# Mutating a minibinder against a DUF2239 family protein

The target is a DUF2239 family protein from Rhodanobacteraceae.

Target sequence: MTNPSQKTAVQTTDSLAPARLQQVSRNVTMLPRHWEWLALQSRSASGTLRLLIDDARRDRDGAHRVRESKEKCYQFMRDMAGNRPHFEEAIRALFAANAALFHEKIALWPAAIREEISILSAPVWASVTEAESGS

Starting binder sequence: MEEEEEEAEEALRAAMREMWEALSKIKRYMNEKIKAMRERARGDEEAMRKLERLQARVDEEFDEIADEILRFRSEIIREIREIFRQ

In silico complex, binder last:
Amino acid sequence: MTNPSQKTAVQTTDSLAPARLQQVSRNVTMLPRHWEWLALQSRSASGTLRLLIDDARRDRDGAHRVRESKEKCYQFMRDMAGNRPHFEEAIRALFAANAALFHEKIALWPAAIREEISILSAPVWASVTEAESGS
Amino acid sequence: MEEEEEEAEEALRAAMREMWEALSKIKRYMNEKIKAMRERARGDEEAMRKLERLQARVDEEFDEIADEILRFRSEIIREIREIFRQ
Repeated sequence: MTNPSQKTAVQTTDSLAPARLQQVSRNVTMLPRHWEWLALQSRSASGTLRLLIDDARRDRDGAHRVRESKEKCYQFMRDMAGNRPHFEEAIRALFAANAALFHEKIALWPAAIREEISILSAPVWASVTEAESGS
Repeated sequence: MEEEEEEAEEALRAAMREMWEALSKIKRYMNEKIKAMRERARGDEEAMRKLERLQARVDEEFDEIADEILRFRSEIIREIREIFRQ
């Protein structure tokens, strides 16, 4: 039930795809090299584009979540721990997404402060883990 | 039952987020006011020393409040889990 069935099914089975009831078609103009590249992919042009768009959205949404996490964590640290040792080093590590250095620099801060920081900063470190496994 | 327990814990986490956010905002306000007083007291060493002590006292009180918030969360989490232990 692979490519030959799908090729034949393009004529008959498009109406059977559940996601088809939620899909919308539009005409798009792209350069010839874009269509040539899409034709070389293992999936259909539409399937390839959906994957690329979903990946780009996930990356953008993830980057937004990470940026928001960094800002909220920074604001909390500035307000609640701005007088602590290594504060500026911890901030630099946070924005660099360097988890090891960050946790080293806040290690001696009050436990309640560190626990809230852990919650606020969690999205920052999850994105690094995803980027490393996605490579 | 486990789903209801998780909902209760999520609601607690949301409430704690609001509490931490409010605490941080209040401390920021106090930090800004003390900073403004220090600017006006520039050149007056006795006033500056008094304002430094005030800032240290504020820092201590907010650290104590942070400890209380952590204890409160721990206590409520324990009670939530006890309710659903059945």

All structures and binding changes here come from a computer model assessing predicted interfaces, not from measurement.

1. Q: Does mutating the binder's Ala66 to Arg and Leu70 to Phe weaken predicted binding? A: Yes, greatly, and the starting design remains the parent sequence. On the binder's second helix, Ala66 grazes target Ala112 and Ile113, while Leu70 rests against target Ala112 and Glu115. The variant cannot be placed reliably, perhaps because larger side chains crowd this patch.

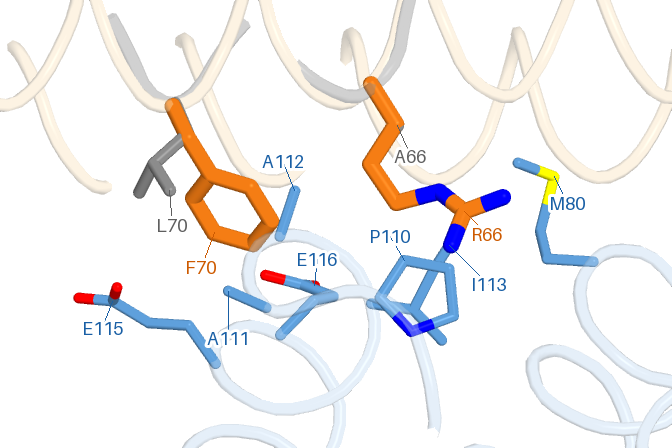
Ala66 to Arg and Leu70 to Phe are overlaid on the parent's pose near target Ala112, Ile113 and Glu115, with old side chains gray, new ones orange and target residues blue. Each close-up shows one of several predicted models, with close polar atoms joined by dashes; some don't hold up in repeat predictions, and the text doesn't count them.

2. Q: Up, down or flat: predicted binding after the binder's Arg17 to Ile, Lys27 to His, Arg28 to Tyr and Asp59 to Ser? A: Far down, with no dependable pose. In the parent sequence, Arg17 has no steady contact, but Lys27 lies against target Met80, Arg28 forms a salt bridge with target Asp79, and Asp59 hydrogen-bonds to target Asn83. Disturbing these together may explain the drop.

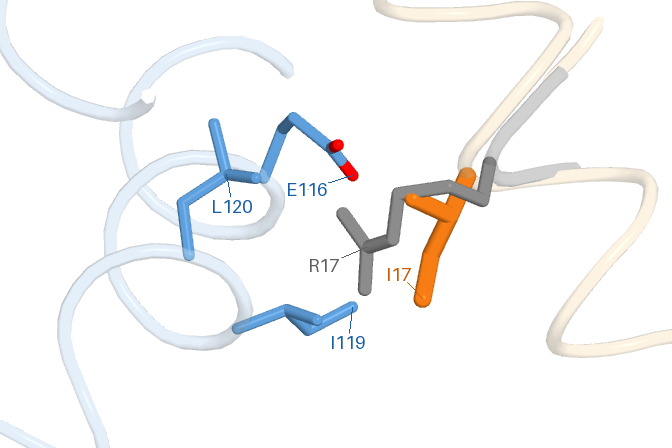
Arg17 to Ile is overlaid on the parent's pose near target Glu116, Ile119 and Leu120.

3. Q: Would the binder's Ser24 to Phe and Arg73 to Phe be worth keeping? A: No, predicted binding declines sharply and the pose becomes uncertain. Ser24, on the first helix, hydrogen-bonds to target Asp79, and Arg73, on the second, pairs with target Glu115. Phenylalanine can make neither interaction, and its ring may be too bulky at position 24.

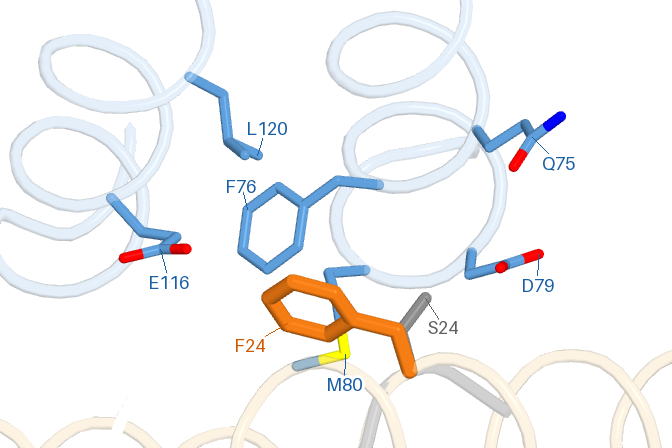
Ser24 to Phe is overlaid on the parent's pose near target Phe76, Asp79 and Met80.

4. Q: Is the binder expected to bind more weakly with Phe62 to Leu and Asp63 to Glu? A: Yes, and its placement is unclear. In the parent sequence, Phe62 only brushes target Met80, while Asp63 forms a salt bridge with Arg84 in a target loop. Glutamate keeps the charge but reaches farther, so geometry may matter, though losing the Phe62 ring could also contribute.

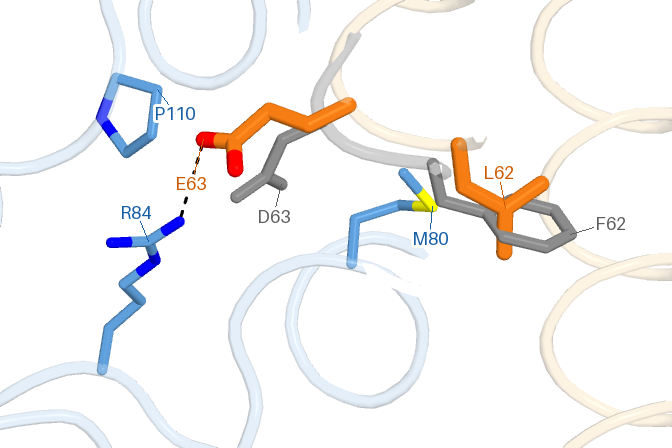
Phe62 to Leu and Asp63 to Glu are shown with target Met80, Arg84 and Pro110.

5. Q: Which way does predicted binding move after the binder's Ala66 to Lys and Leu70 to Met? A: Steeply down, with no convincing pose. Both side chains are flexible, yet they fare no better than those of variant 1 opposite target Ala112. Each variant puts a long, positive residue in place of Ala66, which suggests a shared cause, but position 70 changes too.

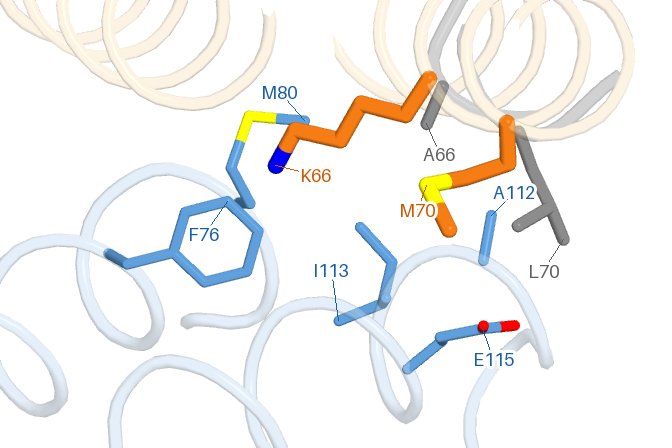
Ala66 to Lys and Leu70 to Met are overlaid on the parent's pose near target Ala112, Ile113 and Glu115.

6. Q: If the binder's Trp20 to Asn and Leu70 to Asn were adopted, would they help? A: No, computed binding declines. Trp20 lies against target Phe76 and Glu116 and hydrogen-bonds to the latter. Asn20 keeps the bond but loses Phe76, while Asn70 retains leucine's neighbors, target Ala112 and Glu115. The missing aromatic contact is a plausible cause.

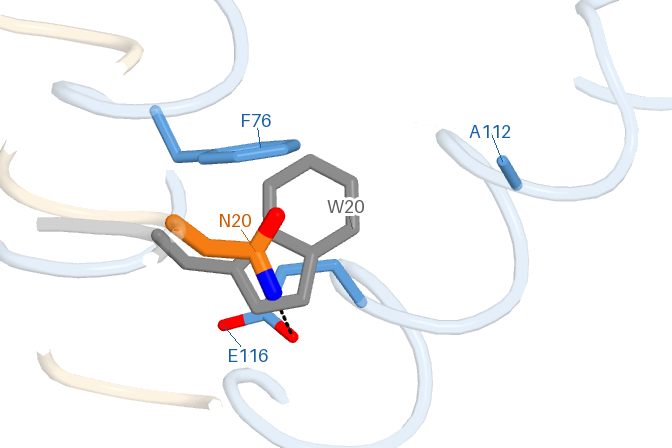
Trp20 to Asn is shown with target Phe76, Ala112 and Glu116.

7. Q: Do the binder's Ser24 to Ala and Leu70 to Ala weaken predicted binding? A: No, they strengthen it, and this variant becomes the parent sequence. Position 24 trades its hydrogen bond to target Asp79 for nonpolar contact with target Met80. Position 70 leaves target Glu115 but still meets Ala112. Small, helix-favoring alanines may let the surfaces fit more snugly, though their separate contributions are unknown.

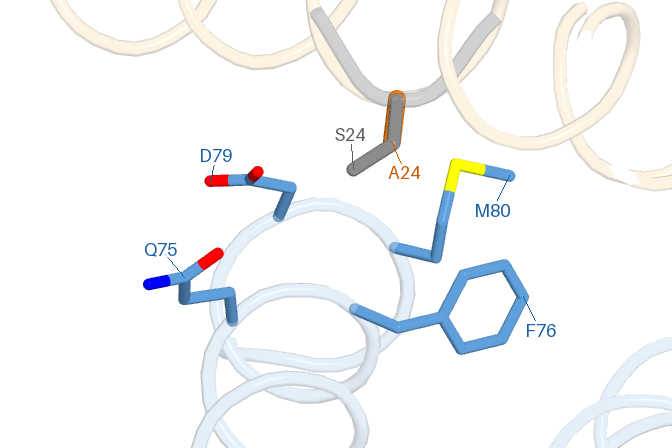
Ser24 to Ala is shown with target Gln75, Phe76, Asp79 and Met80.

8. Q: Up, down or flat: expected binding after the binder's Trp20 to Phe and Arg57 to Ala? A: Flat, so the parent sequence stays. Phe20 still lies against target Phe76 and Glu116, without tryptophan's hydrogen bond, and position 57 has no lasting contact either way. Alongside variant 6, this suggests that the ring matters more than the bond.

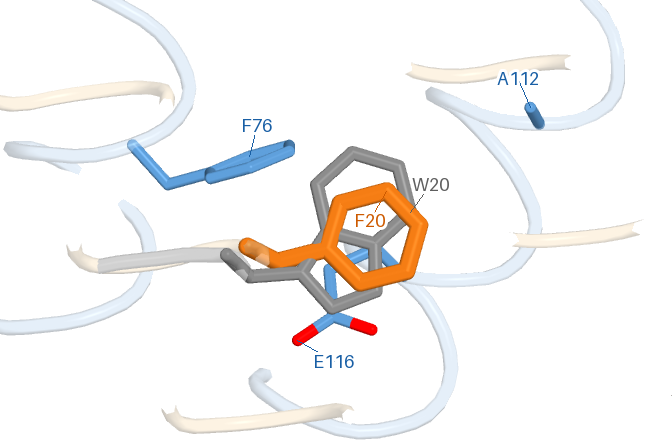
Trp20 to Phe is shown with target Phe76, Ala112 and Glu116.

9. Q: Would the binder's Glu45 to Arg, Asp67 to Glu, Glu68 to Ala and Arg78 to Ala be worth adopting? A: Not especially; predicted binding barely changes, and they are not kept. All sit on the second helix. Position 67 skims target Ala112 before and after, and the others never engage the target steadily.

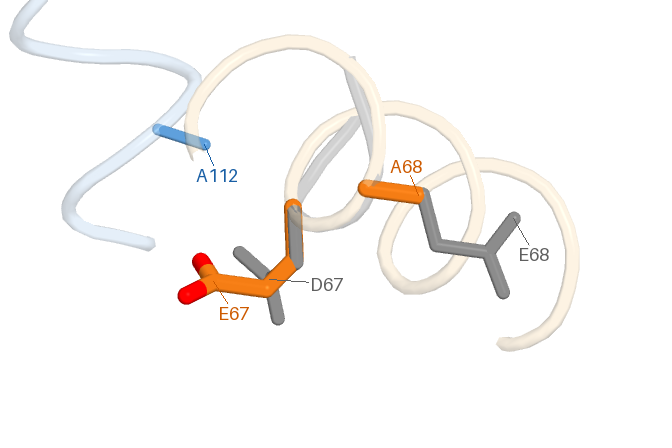
Asp67 to Glu and Glu68 to Ala are shown with target Ala112.

10. Q: Is the binder predicted to be weaker with Asp67 to Glu and Ile76 to Lys? A: No, stronger, and both mutations enter the parent sequence. The contacts do not explain the gain: position 67 still only skims target Ala112, and position 76 has no steady partner. Glu67 also appears in the neutral variant 9, which hints at a role for Lys76 without isolating it.

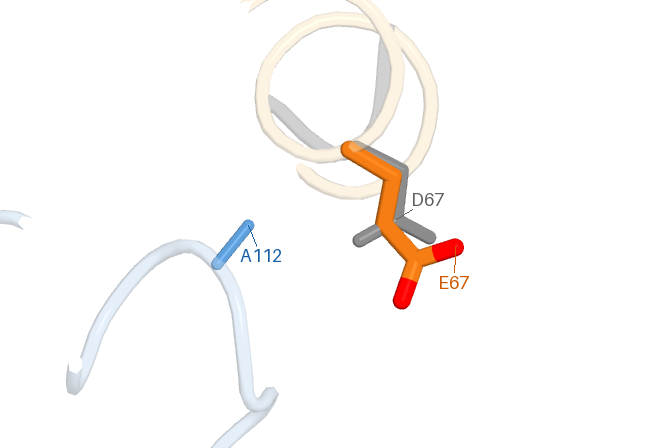
Asp67 to Glu is shown with target Ala112.

11. Q: Where does modelled binding go after the binder's Glu21 to Lys and Asp63 to Glu? A: Down. Position 21 stays out of contact. Glu63 keeps the salt bridge to target Arg84 and also reaches target Pro110, while the binder's Lys27 shifts its hydrogen bond from the backbone of target Met80 to that of Asp79. With variant 4, this suggests that the longer acid fits less well.

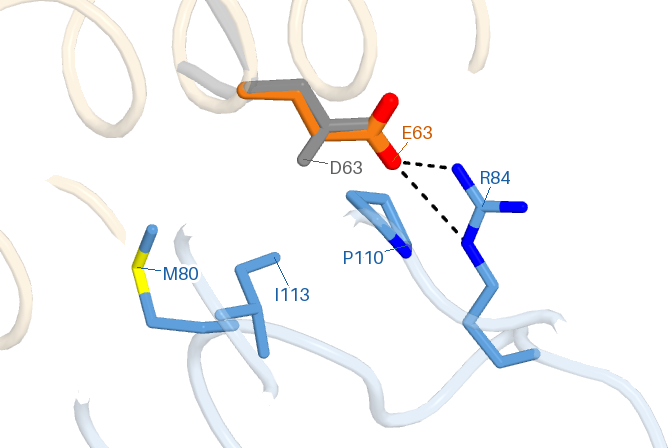
Asp63 to Glu is shown with target Met80, Arg84, Pro110 and Ile113.

12. Q: Would the binder's Trp20 to Lys, Arg28 to Asn, Arg73 to Phe and Ser74 to Asp be worth keeping? A: No, predicted binding falls heavily and no reliable pose emerges. The variant removes the ring facing target Phe76 and the arginines facing target Asp79 and Glu115. It also puts an acid where Ser74 grazes Glu115, inviting repulsion. Any of these could contribute.

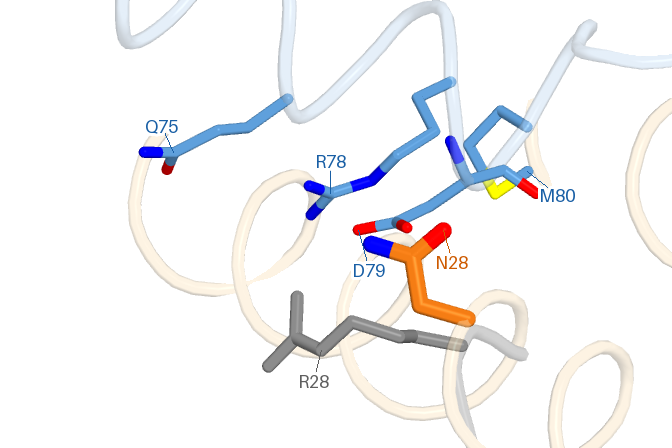
Arg28 to Asn is overlaid on the parent's pose near target Arg78, Asp79 and Met80.

13. Q: Do the binder's Glu21 to Arg, Gln55 to Asp, Asp63 to Asn and Ala70 to Pro weaken computed binding? A: Yes, by a wide margin. Neutral Asn63 touches target Pro110 but loses the salt bridge to target Arg84, which pairs with the binder's Asp59 instead. Position 55 loses a faint contact with target Asn83, and position 21 still has none. Pro70 continues to meet target Ala112, but proline may distort the helix.

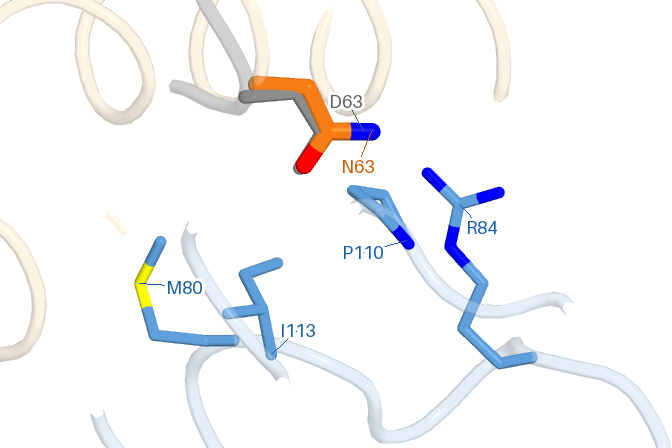
Asp63 to Asn is shown with target Met80, Arg84, Pro110 and Ile113.

14. Q: Up, down or flat: predicted binding after the binder's Phe62 to Met and Glu67 to Trp? A: Far down. Trp67 makes fuller contact with target Ala112, but position 62 loses its light touch on target Met80. The binder's Ala24 moves from Met80 to target Asp79, and its Asn31 loses a hydrogen bond to the Asp79 backbone. These mutations on the second helix seem to unsettle the first.

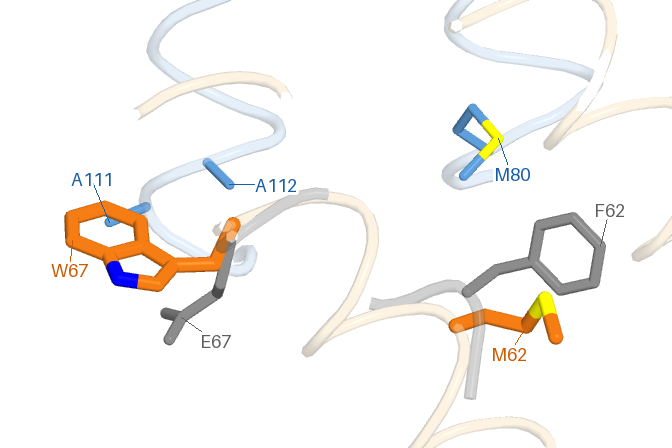
Phe62 to Met and Glu67 to Trp are shown with target Met80, Ala111 and Ala112.

15. Q: If the binder's Met19 to Lys, Trp20 to Phe, Glu61 to Lys and Arg78 to Ala were adopted, would they help? A: Yes, predicted binding improves, and all four join the parent sequence. Phe20 keeps target Phe76 and Glu116 as neighbors, and the binder's Arg73 gains a salt bridge to Glu116. The other mutated positions make no steady contact. The new bridge, or added positive charge, may suit this acidic surface, but no single mutation can be credited.

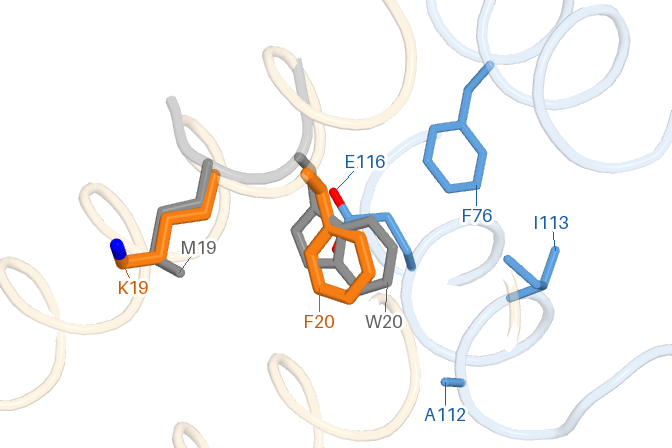
Met19 to Lys and Trp20 to Phe are shown with target Phe76, Ala112, Ile113 and Glu116.

16. Q: Is the binder expected to be weaker with Ala56 to Arg and Ser74 to Arg? A: Not weaker, just about equivalent, so the parent sequence stands. Position 56 stays out of contact. Position 74, previously unengaged, forms a salt bridge with target Glu115, and the binder's Glu67 settles against target Ala112. The bridge may add little because the binder's Arg73 already pairs with Glu115.

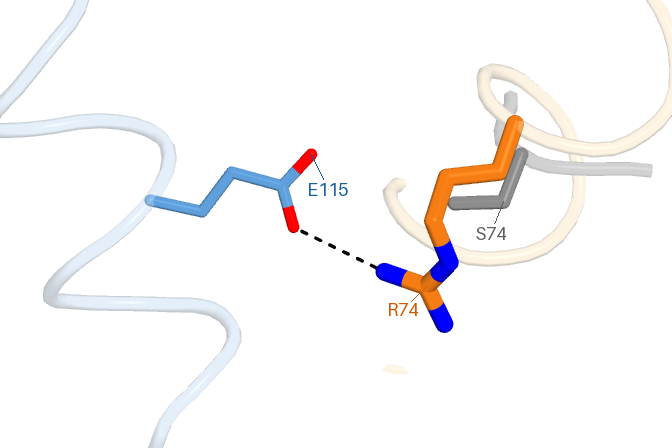
Ser74 to Arg is shown with target Glu115.

17. Q: Which way does predicted binding move after the binder's Glu5 to Arg and Ser74 to Arg? A: It stays flat, and neither mutation is kept. Position 5 has no steady contact before or after. Arg74 again pairs with target Glu115, and the binder's Glu67 again meets target Ala112. An exposed salt bridge may barely repay the cost of displacing water.

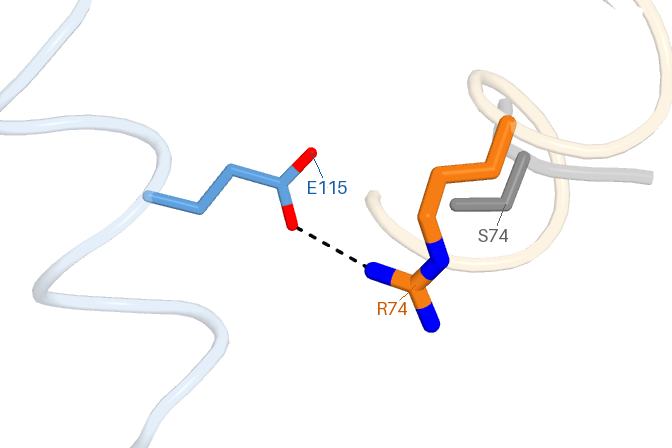
Ser74 to Arg is shown beside target Glu115.

The best design is variant 15, which has a confidently modelled interface and is predicted to bind far better than the start. It carries Met19 to Lys, Trp20 to Phe, Ser24 to Ala, Glu61 to Lys, Asp67 to Glu, Leu70 to Ala, Ile76 to Lys and Arg78 to Ala.

Final binder sequence: MEEEEEEAEEALRAAMREKFEALAKIKRYMNEKIKAMRERARGDEEAMRKLERLQARVDEKFDEIAEEIARFRSEKIAEIREIFRQ

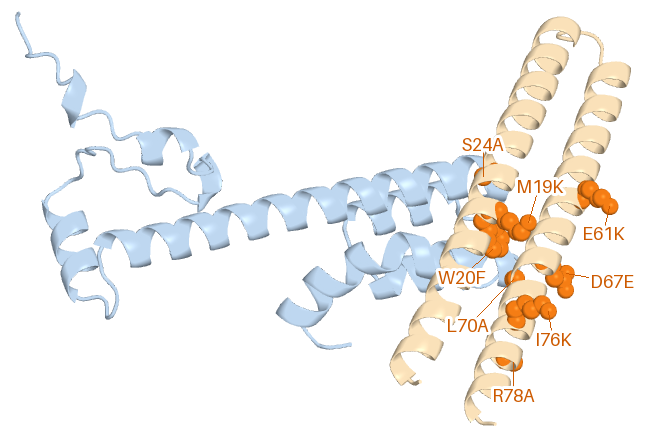
The whole final complex is shown with the target pale blue, the binder pale orange and side chains that differ from the start as orange spheres.

The predictions favor a nonpolar center on the binder: an aromatic ring at position 20 against target Phe76, with Leu23, Ala24 and Lys27 around target Met80. Opposite target Ala112, they favor alanine at binder positions 66 and 70.

Around this center, they favor complementary polar groups. The binder's Arg73 pairs with target Glu115 and Glu116, and its Arg17 pairs with Glu116 while touching target Leu120. Binder Lys27 and Asn31 hydrogen-bond to the backbone of target Met80 and Asp79, respectively, and binder Arg28 lies against Asp79 despite the like charge of target Arg78 nearby. At the target's loop, binder Asp59 bonds to Asn83 and binder Asp63 pairs with Arg84.

Because every variant combines mutations, the cautions are inferences. The predictions disfavor bulky replacements at binder positions 24, 66, 67 and 70, proline at 70, loss of the ring at 20 or 62, lengthening or neutralizing Asp63, and removing Arg28 or Arg73. A further salt bridge to target Glu115 brings no clear predicted gain.